# Designing a minibinder against a JAB domain-containing protein

The target is a JAB domain-containing protein from Thermaceae.

Target sequence: MALVFQRAGEGRFKVRTHALERMLAYRQDSRRKLEGGGLLLGRFILDSPDVVLDAVSTPMPGDLRERHRFVRSQAHQRVVDAAWWASGGTRVYLGEWHTHPEPVSSPSDEDVGSWRRHLADPRIYGEALFFIVVGTRVLRAWEGVRSDGSTVKIGEVRL

Starting binder: NDEEQEAIEELAEGWFEQFMDDGKVKDDPEFLKEMEELQEDVRNGKLSLEELMEILDEIVKKYGQ

Backbone model:
Amino acid sequence: MALVFQRAGEGRFKVRTHALERMLAYRQDSRRKLEGGGLLLGRFILDSPDVVLDAVSTPMPGDLRERHRFVRSQAHQRVVDAAWWASGGTRVYLGEWHTHPEPVSSPSDEDVGSWRRHLADPRIYGEALFFIVVGTRVLRAWEGVRSDGSTVKIGEVRL
Amino acid sequence: NDEEQEAIEELAEGWFEQFMDDGKVKDDPEFLKEMEELQEDVRNGKLSLEELMEILDEIVKKYGQ
């Protein structure tokens, strides 16, 4: 397990090495790199408050990618569907990730707005979602509470 | 199983459609050859979901920007 964050309430949010490495490949460590992003996919562990991030989707054709903006296309839903079937129904949508060109990034108003929309989506059945922002020097993670749409930073790691 | 294989096939086809709709690579013979080989591997059940996602990510890095 590459990273472990303490959840806002109980349990841990655990990031597998492969998922971390795929996100870091899009780190904006040069002026020409555009924002990347995708979805978080993993498991709420049976009889445990722990959550495991198993995999991520990554930029796909049709995504809007700019230096300071990433908007994923509908194609990312196919990755969620494929992960669900491939896991026998255990690997689910856990939230989203994207990169920022700054060393240490706070979420923008657009990021916060997007996170609130996802937390309010009735098709998501878990009580929490997770959000990861990859700056050039620091990765930060948040947990979103679905009942009120609030987000809490759960940690950060120097890259 | 057949449901997992169908989902893998749909993911690969969706990515190809998105690349062709983008238009940047529609006449690139190297891209078309790579996608044809990928789709054959998918049809023959040679790839897990993780293997497919890795290959597609490499293709996006090579041709997407």
């Amino acid at each position: 397990m590459a990273l472990v964050f303490q959840r806002a309430g109980e349990g841990r949010f655990k990031v597998r090495t492969h998922a971390l490495e795929r996100m870091l490949a899009y780190r904006q460590d040069s002026r020409r790199k555009l924002e990347g992003g995708g979805l978080l996919l993993g498991r709420f562990i049976l009889d445990s408050p722990d959550v495991v991030l198993d995999a991520v989707s990554t930029p796909m054709p049709g995504d809007l990618r700019e230096r300071h903006r990433f908007v994923r296309s509908q194609a990312h839903q196919r990755v969620v569907d494929a992960a669900w079937w491939a896991s026998g129904g255990t690997r689910v949508y856990l939230g989203e990730w994207h990169t920022h060109p700054e060393p240490v990034s706070s979420p923008s108003d657009e990021d916060v707005g997007s996170w609130r929309r996802h937390l309010a989506d009735p098709r998501i059945y878990g009580e929490a979602l997770f959000f990861i922002v990859v700056g050039t020097r620091v990765l930060r993670a948040w947990e979103g509470v679905r009942s009120d749409g609030s987000t809490v930073k759960i940690g950060e790691v120097r890259l | 199983n057949d449901e997992e294989q169908e989902a893998i096939e749909e993911l690969a086809e969706g990515w190809f459609e998105q690349f062709m709709d983008d238009g940047k690579v529609k006449d690139d013979p190297e891209f078309l050859k790579e996608m044809e080989e990928l789709q054959e591997d998918v049809r023959n059940g040679k790839l897990s979901l993780e293997e497919l996602m890795e290959i597609l990510d490499e293709i996006v890095k090579k041709y997407g920007q």

All structures and binding effects here are model predictions, and none should be taken as an experimental finding.

Step 1. Gln18, on the binder's first helix, rests against the target's Pro61 and Ala75. Is the Gln18Asp variant a stronger binder than its parent, the starting design? Prediction: yes, stronger. Asp18 gives up Ala75 but keeps Pro61 and forms a salt bridge with the target's Arg78. That pairing of opposite charges probably explains the gain. This variant becomes the parent, the design on which further replacements are made.

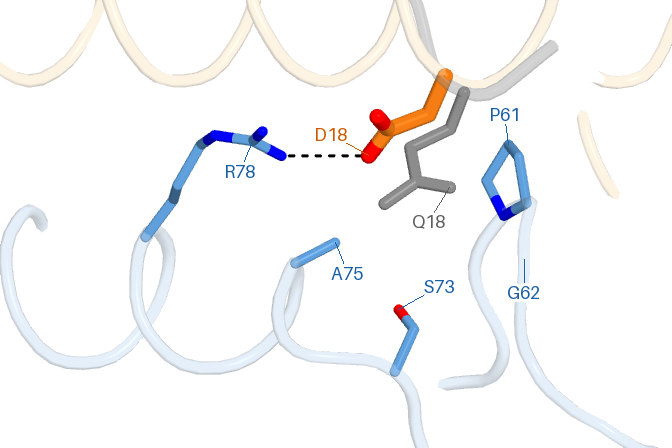
Gln18Asp near the target's Pro61, Ala75 and Arg78, with the old side chain in gray, the new one in orange and target residues in blue. Here and below, any dashes link polar atoms that lie close in one sampled model; the description keeps to bonds found in a majority of the models.

Step 2. Asp57, on the binder's third helix, makes a salt bridge with the target's Arg22 and hydrogen bonds to Tyr26 and Thr58. Imagine a version that differs from the parent only by Asp57Asn. How would its affinity compare? Prediction: much lower. The model cannot place this variant reliably on the target. Asparagine is about the same size but neutral, which suggests that the site depends on a charged hydrogen-bond acceptor. Asp57 stays.

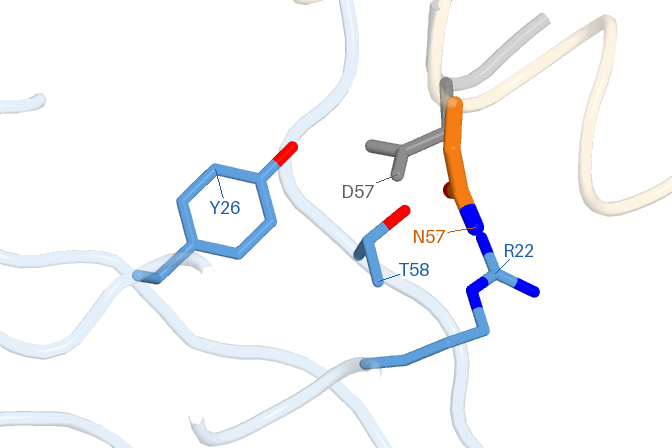
Asp57Asn with the target's Arg22, Tyr26 and Thr58.

Step 3. Met53, also on the third helix, touches the target's Val79 and has a backbone hydrogen bond with its Arg22. Would Met53Ile likely compromise the binder's hold? Prediction: yes, it likely would. No dependable bound structure emerges. Isoleucine is shorter and branches near the backbone, so it may fit poorly where flexible methionine can settle. The parent keeps Met53.

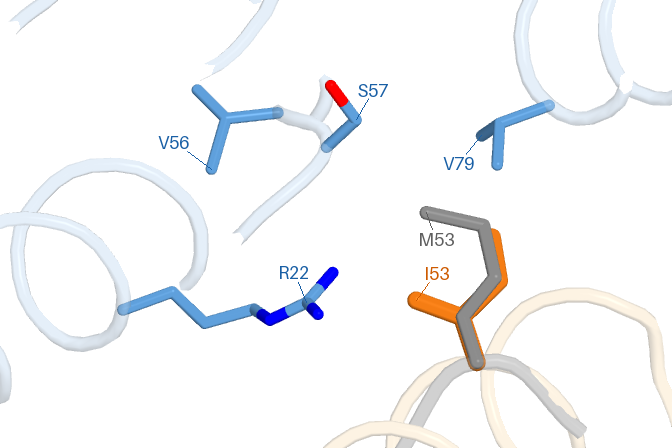
Met53Ile beside the target's Arg22, Val56 and Val79.

Step 4. Near the start of the first helix, Glu4 lies against the target's Ala86. What is the verdict on Glu4Trp: tighter, looser or the same? Prediction: looser. Trp4 still touches Ala86, and the binder's Leu11 picks up the target's Ala82, so the contacts do not explain the decline. The large ring finds no new partner, and the replacement is dropped.

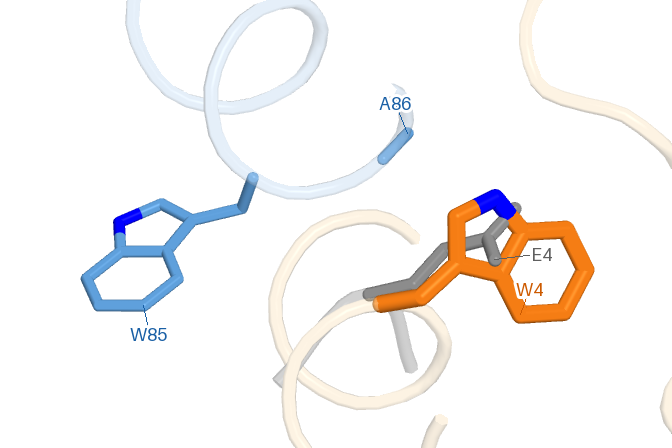
Glu4Trp next to the target's Trp85 and Ala86.

Step 5. On the third helix, the binder's Val60 touches Pro61 in a target loop. Does Val60Phe make a stronger binder than the parent? Prediction: yes, stronger. Phe60 extends across the target's Pro59, Met60 and Pro61. Aromatic rings sit well against proline and methionine, and covering more of this nonpolar loop is the likely benefit. Phe60 is carried forward.

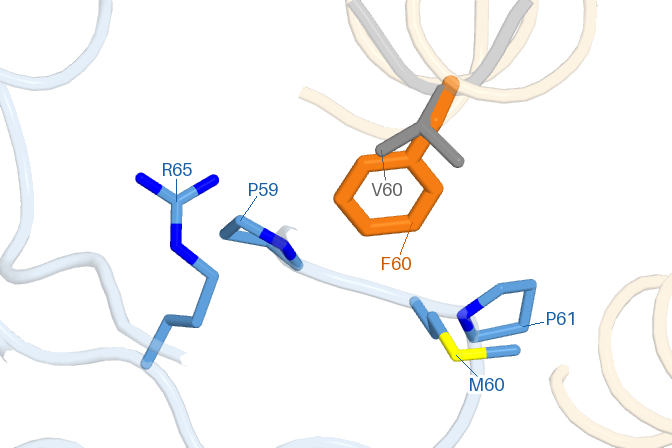
Val60Phe with the target's Pro59, Met60, Pro61 and Arg65.

Step 6. The binder's Phe60 now lies along the target's Pro59, Met60 and Pro61. Suppose the only change is Phe60Tyr. How does affinity compare with the parent's? Prediction: higher. Tyr60 keeps those contacts and adds a hydrogen bond to the target's Arg65, presumably through its hydroxyl. That bond seems to outweigh a lost contact between the binder's Ala7 and the target's Trp85. This is the new parent.

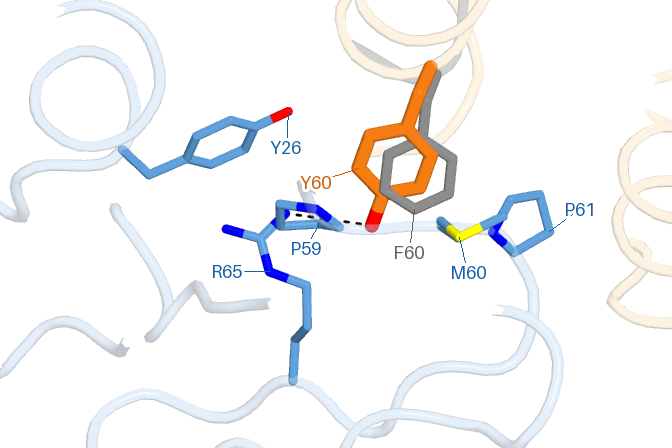
Phe60Tyr among the target's Tyr26, Pro59, Met60, Pro61 and Arg65.

Step 7. Leu11, on the first helix, nestles against Arg78 and Val79 in a target helix. Is Leu11Ile likely to weaken the hold? Prediction: yes, probably. Ile11 touches the same residues, and elsewhere the binder's Trp15 reaches the target's Met60 and its Tyr60 reaches the target's Tyr26. These contacts offer no explanation, though isoleucine's early branch may suit the helix or the site less well. Leu11 is retained.

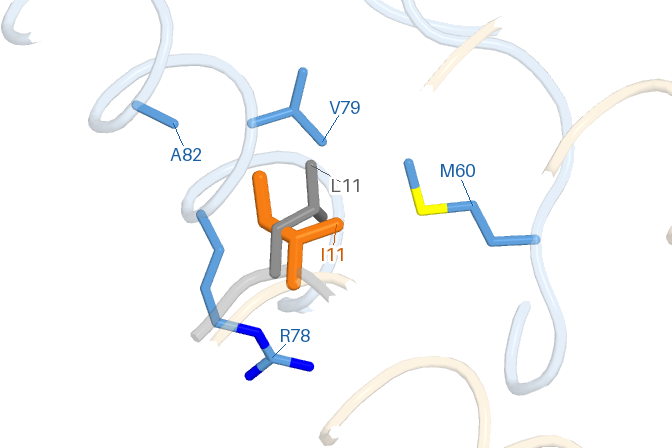
Leu11Ile facing the target's Met60, Arg78, Val79 and Ala82.

Step 8. The binder's Tyr60 covers the target loop from Pro59 to Pro61 and hydrogen bonds to Arg65. Does Tyr60Lys bind more tightly, more loosely or about the same? Prediction: far more loosely. The model finds no trustworthy placement for the binder. Lysine removes the ring and would bring a positive charge near the target's Arg65, and both changes probably hurt. The parent is unchanged.

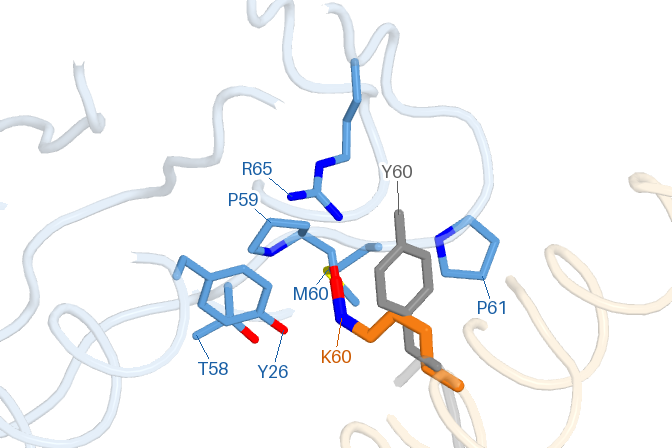
Tyr60Lys with the target's Pro59, Met60, Pro61 and Arg65.

Step 9. The binder's Glu3 leans on the target's Trp85, while its Tyr60 engages the proline loop and Arg65. Is a variant with both Glu3Leu and Tyr60Leu stronger than the parent? Prediction: no, much weaker. Its position on the target is uncertain. Losing tyrosine's ring and hydroxyl is a plausible cause, but the replacements come together and their effects cannot be separated. Neither is kept.

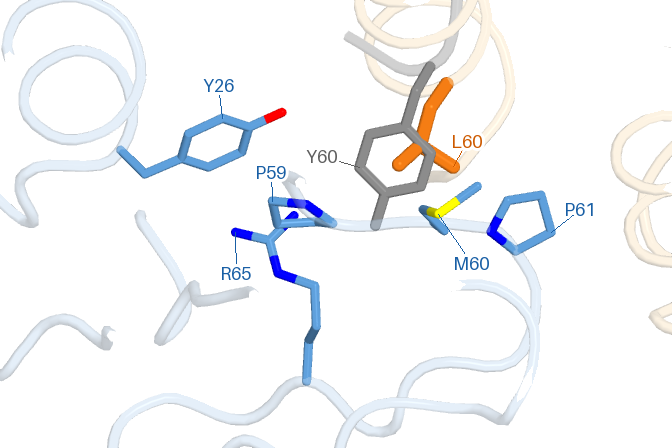
Tyr60Leu near the target's Pro59, Met60, Pro61 and Arg65.

Step 10. Phe19, on the first helix, also meets the target's Pro61. Picture the parent with only Phe19Tyr changed. Where does its affinity fall? Prediction: roughly unchanged. Tyr19 keeps the proline contact, and the binder's Ala7 regains the target's Trp85. The added hydroxyl makes no hydrogen bond with the target, so the ring appears to be what matters here. The parent keeps Phe19.

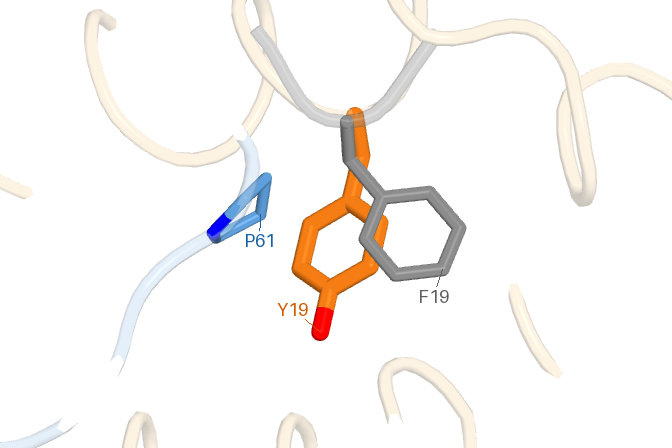
Phe19Tyr against the target's Pro61.

Step 11. The binder's Leu11 sits against the target's Arg78 and Val79. Would Leu11Tyr put the hold at risk? Prediction: yes, severely. Tyr11 adds the target's Met60 and Ala82 to its neighbors, and the binder's Glu54 gains a hydrogen bond to the target's His18. However, the binder's Glu3, Ala7 and Asp18 lose touch with the target's Trp85, Ala82 and Pro61, respectively. The bulky ring probably pushes the first helix out of place, and it is not adopted.

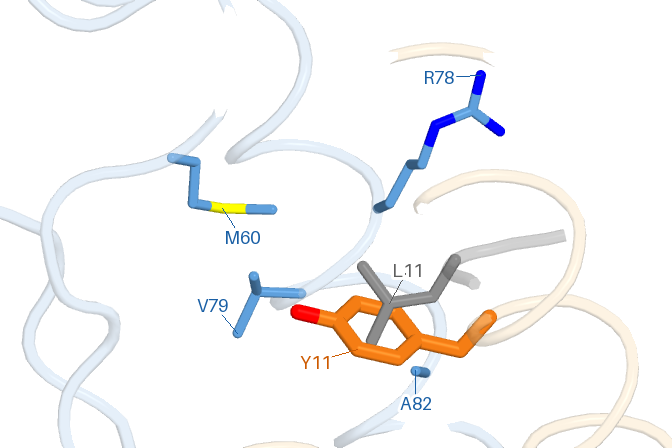
Leu11Tyr amid the target's Met60, Arg78, Val79 and Ala82.

Step 12. Glu10 and Gly14, on the first helix, only graze the target's Arg78. What is the verdict on Glu10Gln together with Gly14Tyr: tighter, looser or the same? Prediction: much looser. The model settles on no convincing complex. The pair removes a negative charge near the arginine and adds a large ring where there was no side chain. Either could be responsible, and both are discarded.

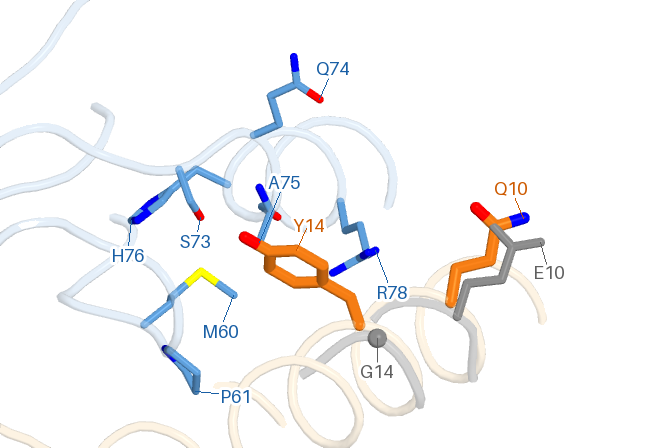
Glu10Gln and Gly14Tyr near the target's Pro61, Ala75 and Arg78.

Step 13. Leu49, on the third helix, covers the target's Ala82, Ala83 and Ala86. Is the Leu49Lys variant a stronger binder than the parent? Prediction: no, far weaker. No binding arrangement can be assigned with confidence. Alanine side chains offer a lysine nothing to pair with, so burying its charge against them is probably costly. Leu49 stays.

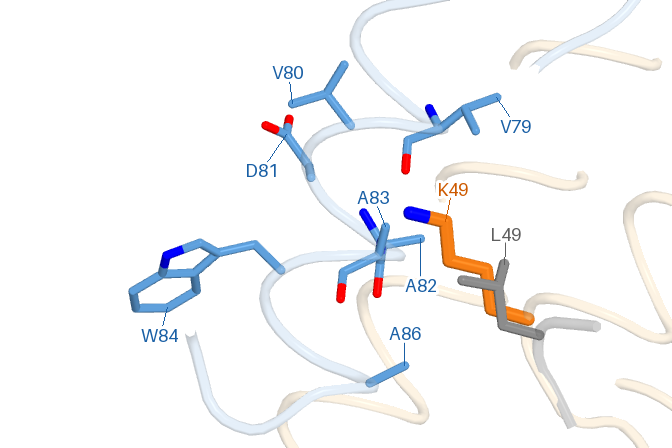
Leu49Lys with the target's Val79, Ala82, Ala83 and Ala86.

Step 14. On the first helix, Glu3 touches the target's Trp85 and Trp15 touches its Pro61. Imagine a version that differs only by Glu3Lys and Trp15Phe. How would its affinity compare with the parent's? Prediction: higher. Lys3 and Phe15 keep the same partners, so the contacts leave the gain unexplained. Lysine can interact favorably with a tryptophan ring, and phenylalanine may fit more neatly by the proline, but neither can be credited alone. Both enter the parent.

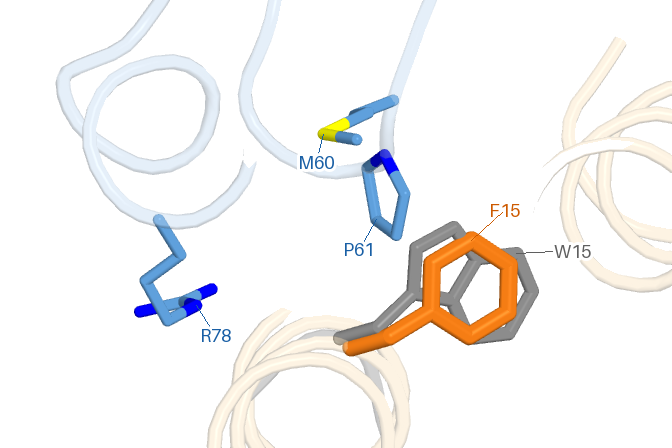
Trp15Phe beside the target's Met60, Pro61 and Arg78.

Step 15. In this parent, the binder's Leu11 still touches the target's Arg78 and Val79. With Lys3 and Phe15 present, would Leu11Ile compromise the hold? Prediction: yes, it likely would. Ile11 keeps both neighbors, but the binder's Asp18 loses its salt bridge to Arg78. Step 7 shows a decline without that loss, so a poorer fit of isoleucine itself is the more likely common cause. Leucine remains.

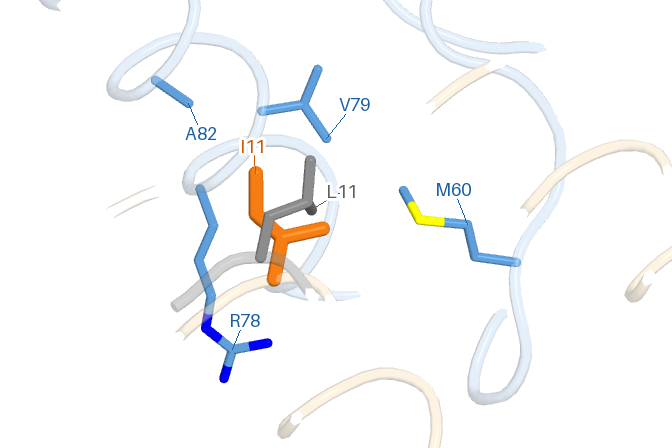
Leu11Ile with the target's Met60, Arg78, Val79 and Ala82.

Step 16. The binder's Tyr60 still spans the target's Pro59, Met60 and Pro61 and hydrogen bonds to its Arg65. Is binding with Tyr60Ile tighter, looser or the same? Prediction: far looser. Ile60 touches the same loop but cannot make the hydrogen bond. The binder's Asp57 and Lys61 also stop nestling against the target's Thr58 and Tyr26, and the binder's Gln65 loses its own bond to Arg65. Tyrosine appears to help seat this whole end of the binder, and it stays.

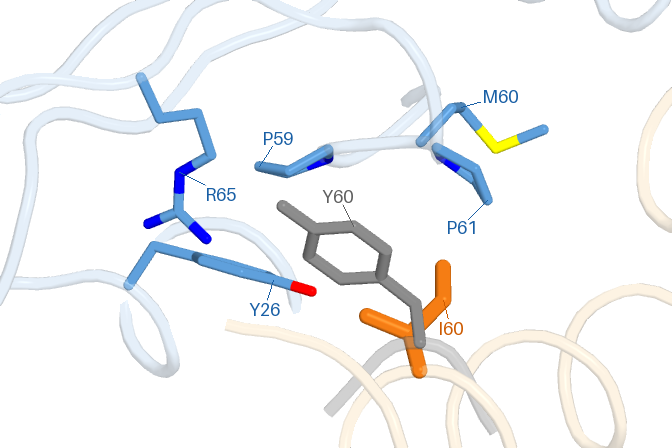
Tyr60Ile near the target's Tyr26, Pro59, Met60, Pro61 and Arg65.

Step 17. In the current parent, Gly14 makes a backbone hydrogen bond with the target's Arg78. Does Gly14Trp give a stronger binder? Prediction: no, a much weaker one. Trp14 presses against Arg78, and the hydrogen bond is gone. Glycine probably leaves room for the arginine to reach the helix backbone, which would also fit the result with tyrosine in step 12. Gly14 is kept.

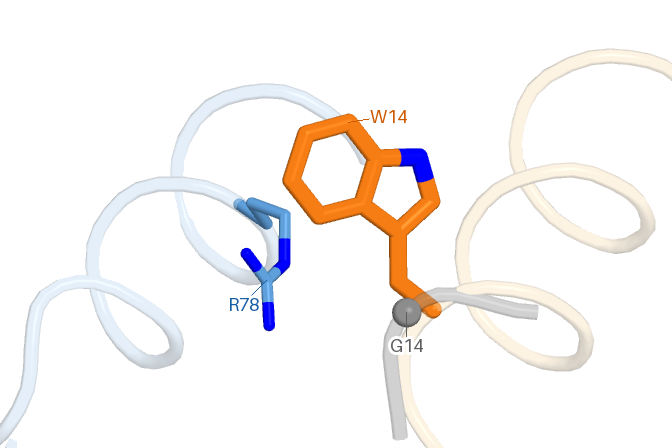
Gly14Trp next to the target's Arg78.

The best design overall comes from step 14 and carries Glu3Lys, Trp15Phe, Gln18Asp and Val60Tyr relative to the start. It is predicted to bind far better than the starting design, and its interface is modelled with confidence.

Final binder: NDKEQEAIEELAEGFFEDFMDDGKVKDDPEFLKEMEELQEDVRNGKLSLEELMEILDEIYKKYGQ

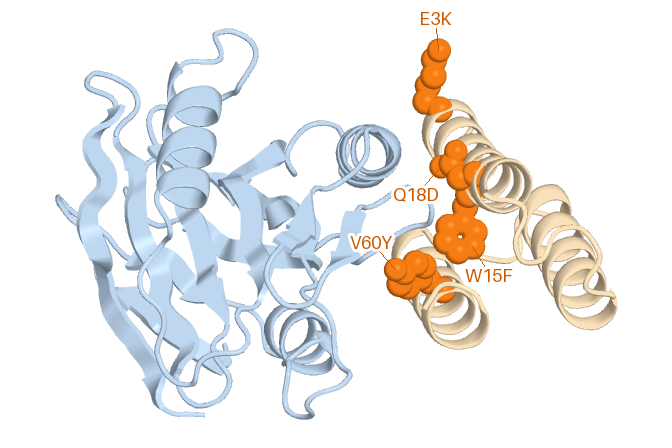
The whole final complex, with the target in pale blue, the binder in pale orange and the side chains that differ from the start as orange spheres.

So what does this target want from a binder? Over its loop from Pro59 to Pro61, the predictions favor aromatic rings. Tyrosine does best at binder position 60, where it also reaches the target's Arg65, while lysine and isoleucine fare badly. Phenylalanine and tyrosine serve about equally at position 19. Phe15 is favored together with Lys3, which lies farther off against the target's Trp85.

Along the target helix that runs through Val79, Ala82 and Ala86, the predictions favor nonpolar side chains of a particular shape: leucine at binder positions 11 and 49, and methionine at 53. They also favor aspartate at 18, paired with the target's Arg78, and at 57, beside its Arg22, Tyr26 and Thr58. Glycine at 14 appears to give Arg78 the room it needs.

The predictions argue against neutralizing position 57, putting lysine on the alanine patch, using isoleucine at 11 or 53, and adding large rings at 4, 11 or 14. In these models, extra bulk pays off at position 60, where the target offers the ring a surface to lie on and its hydroxyl a partner.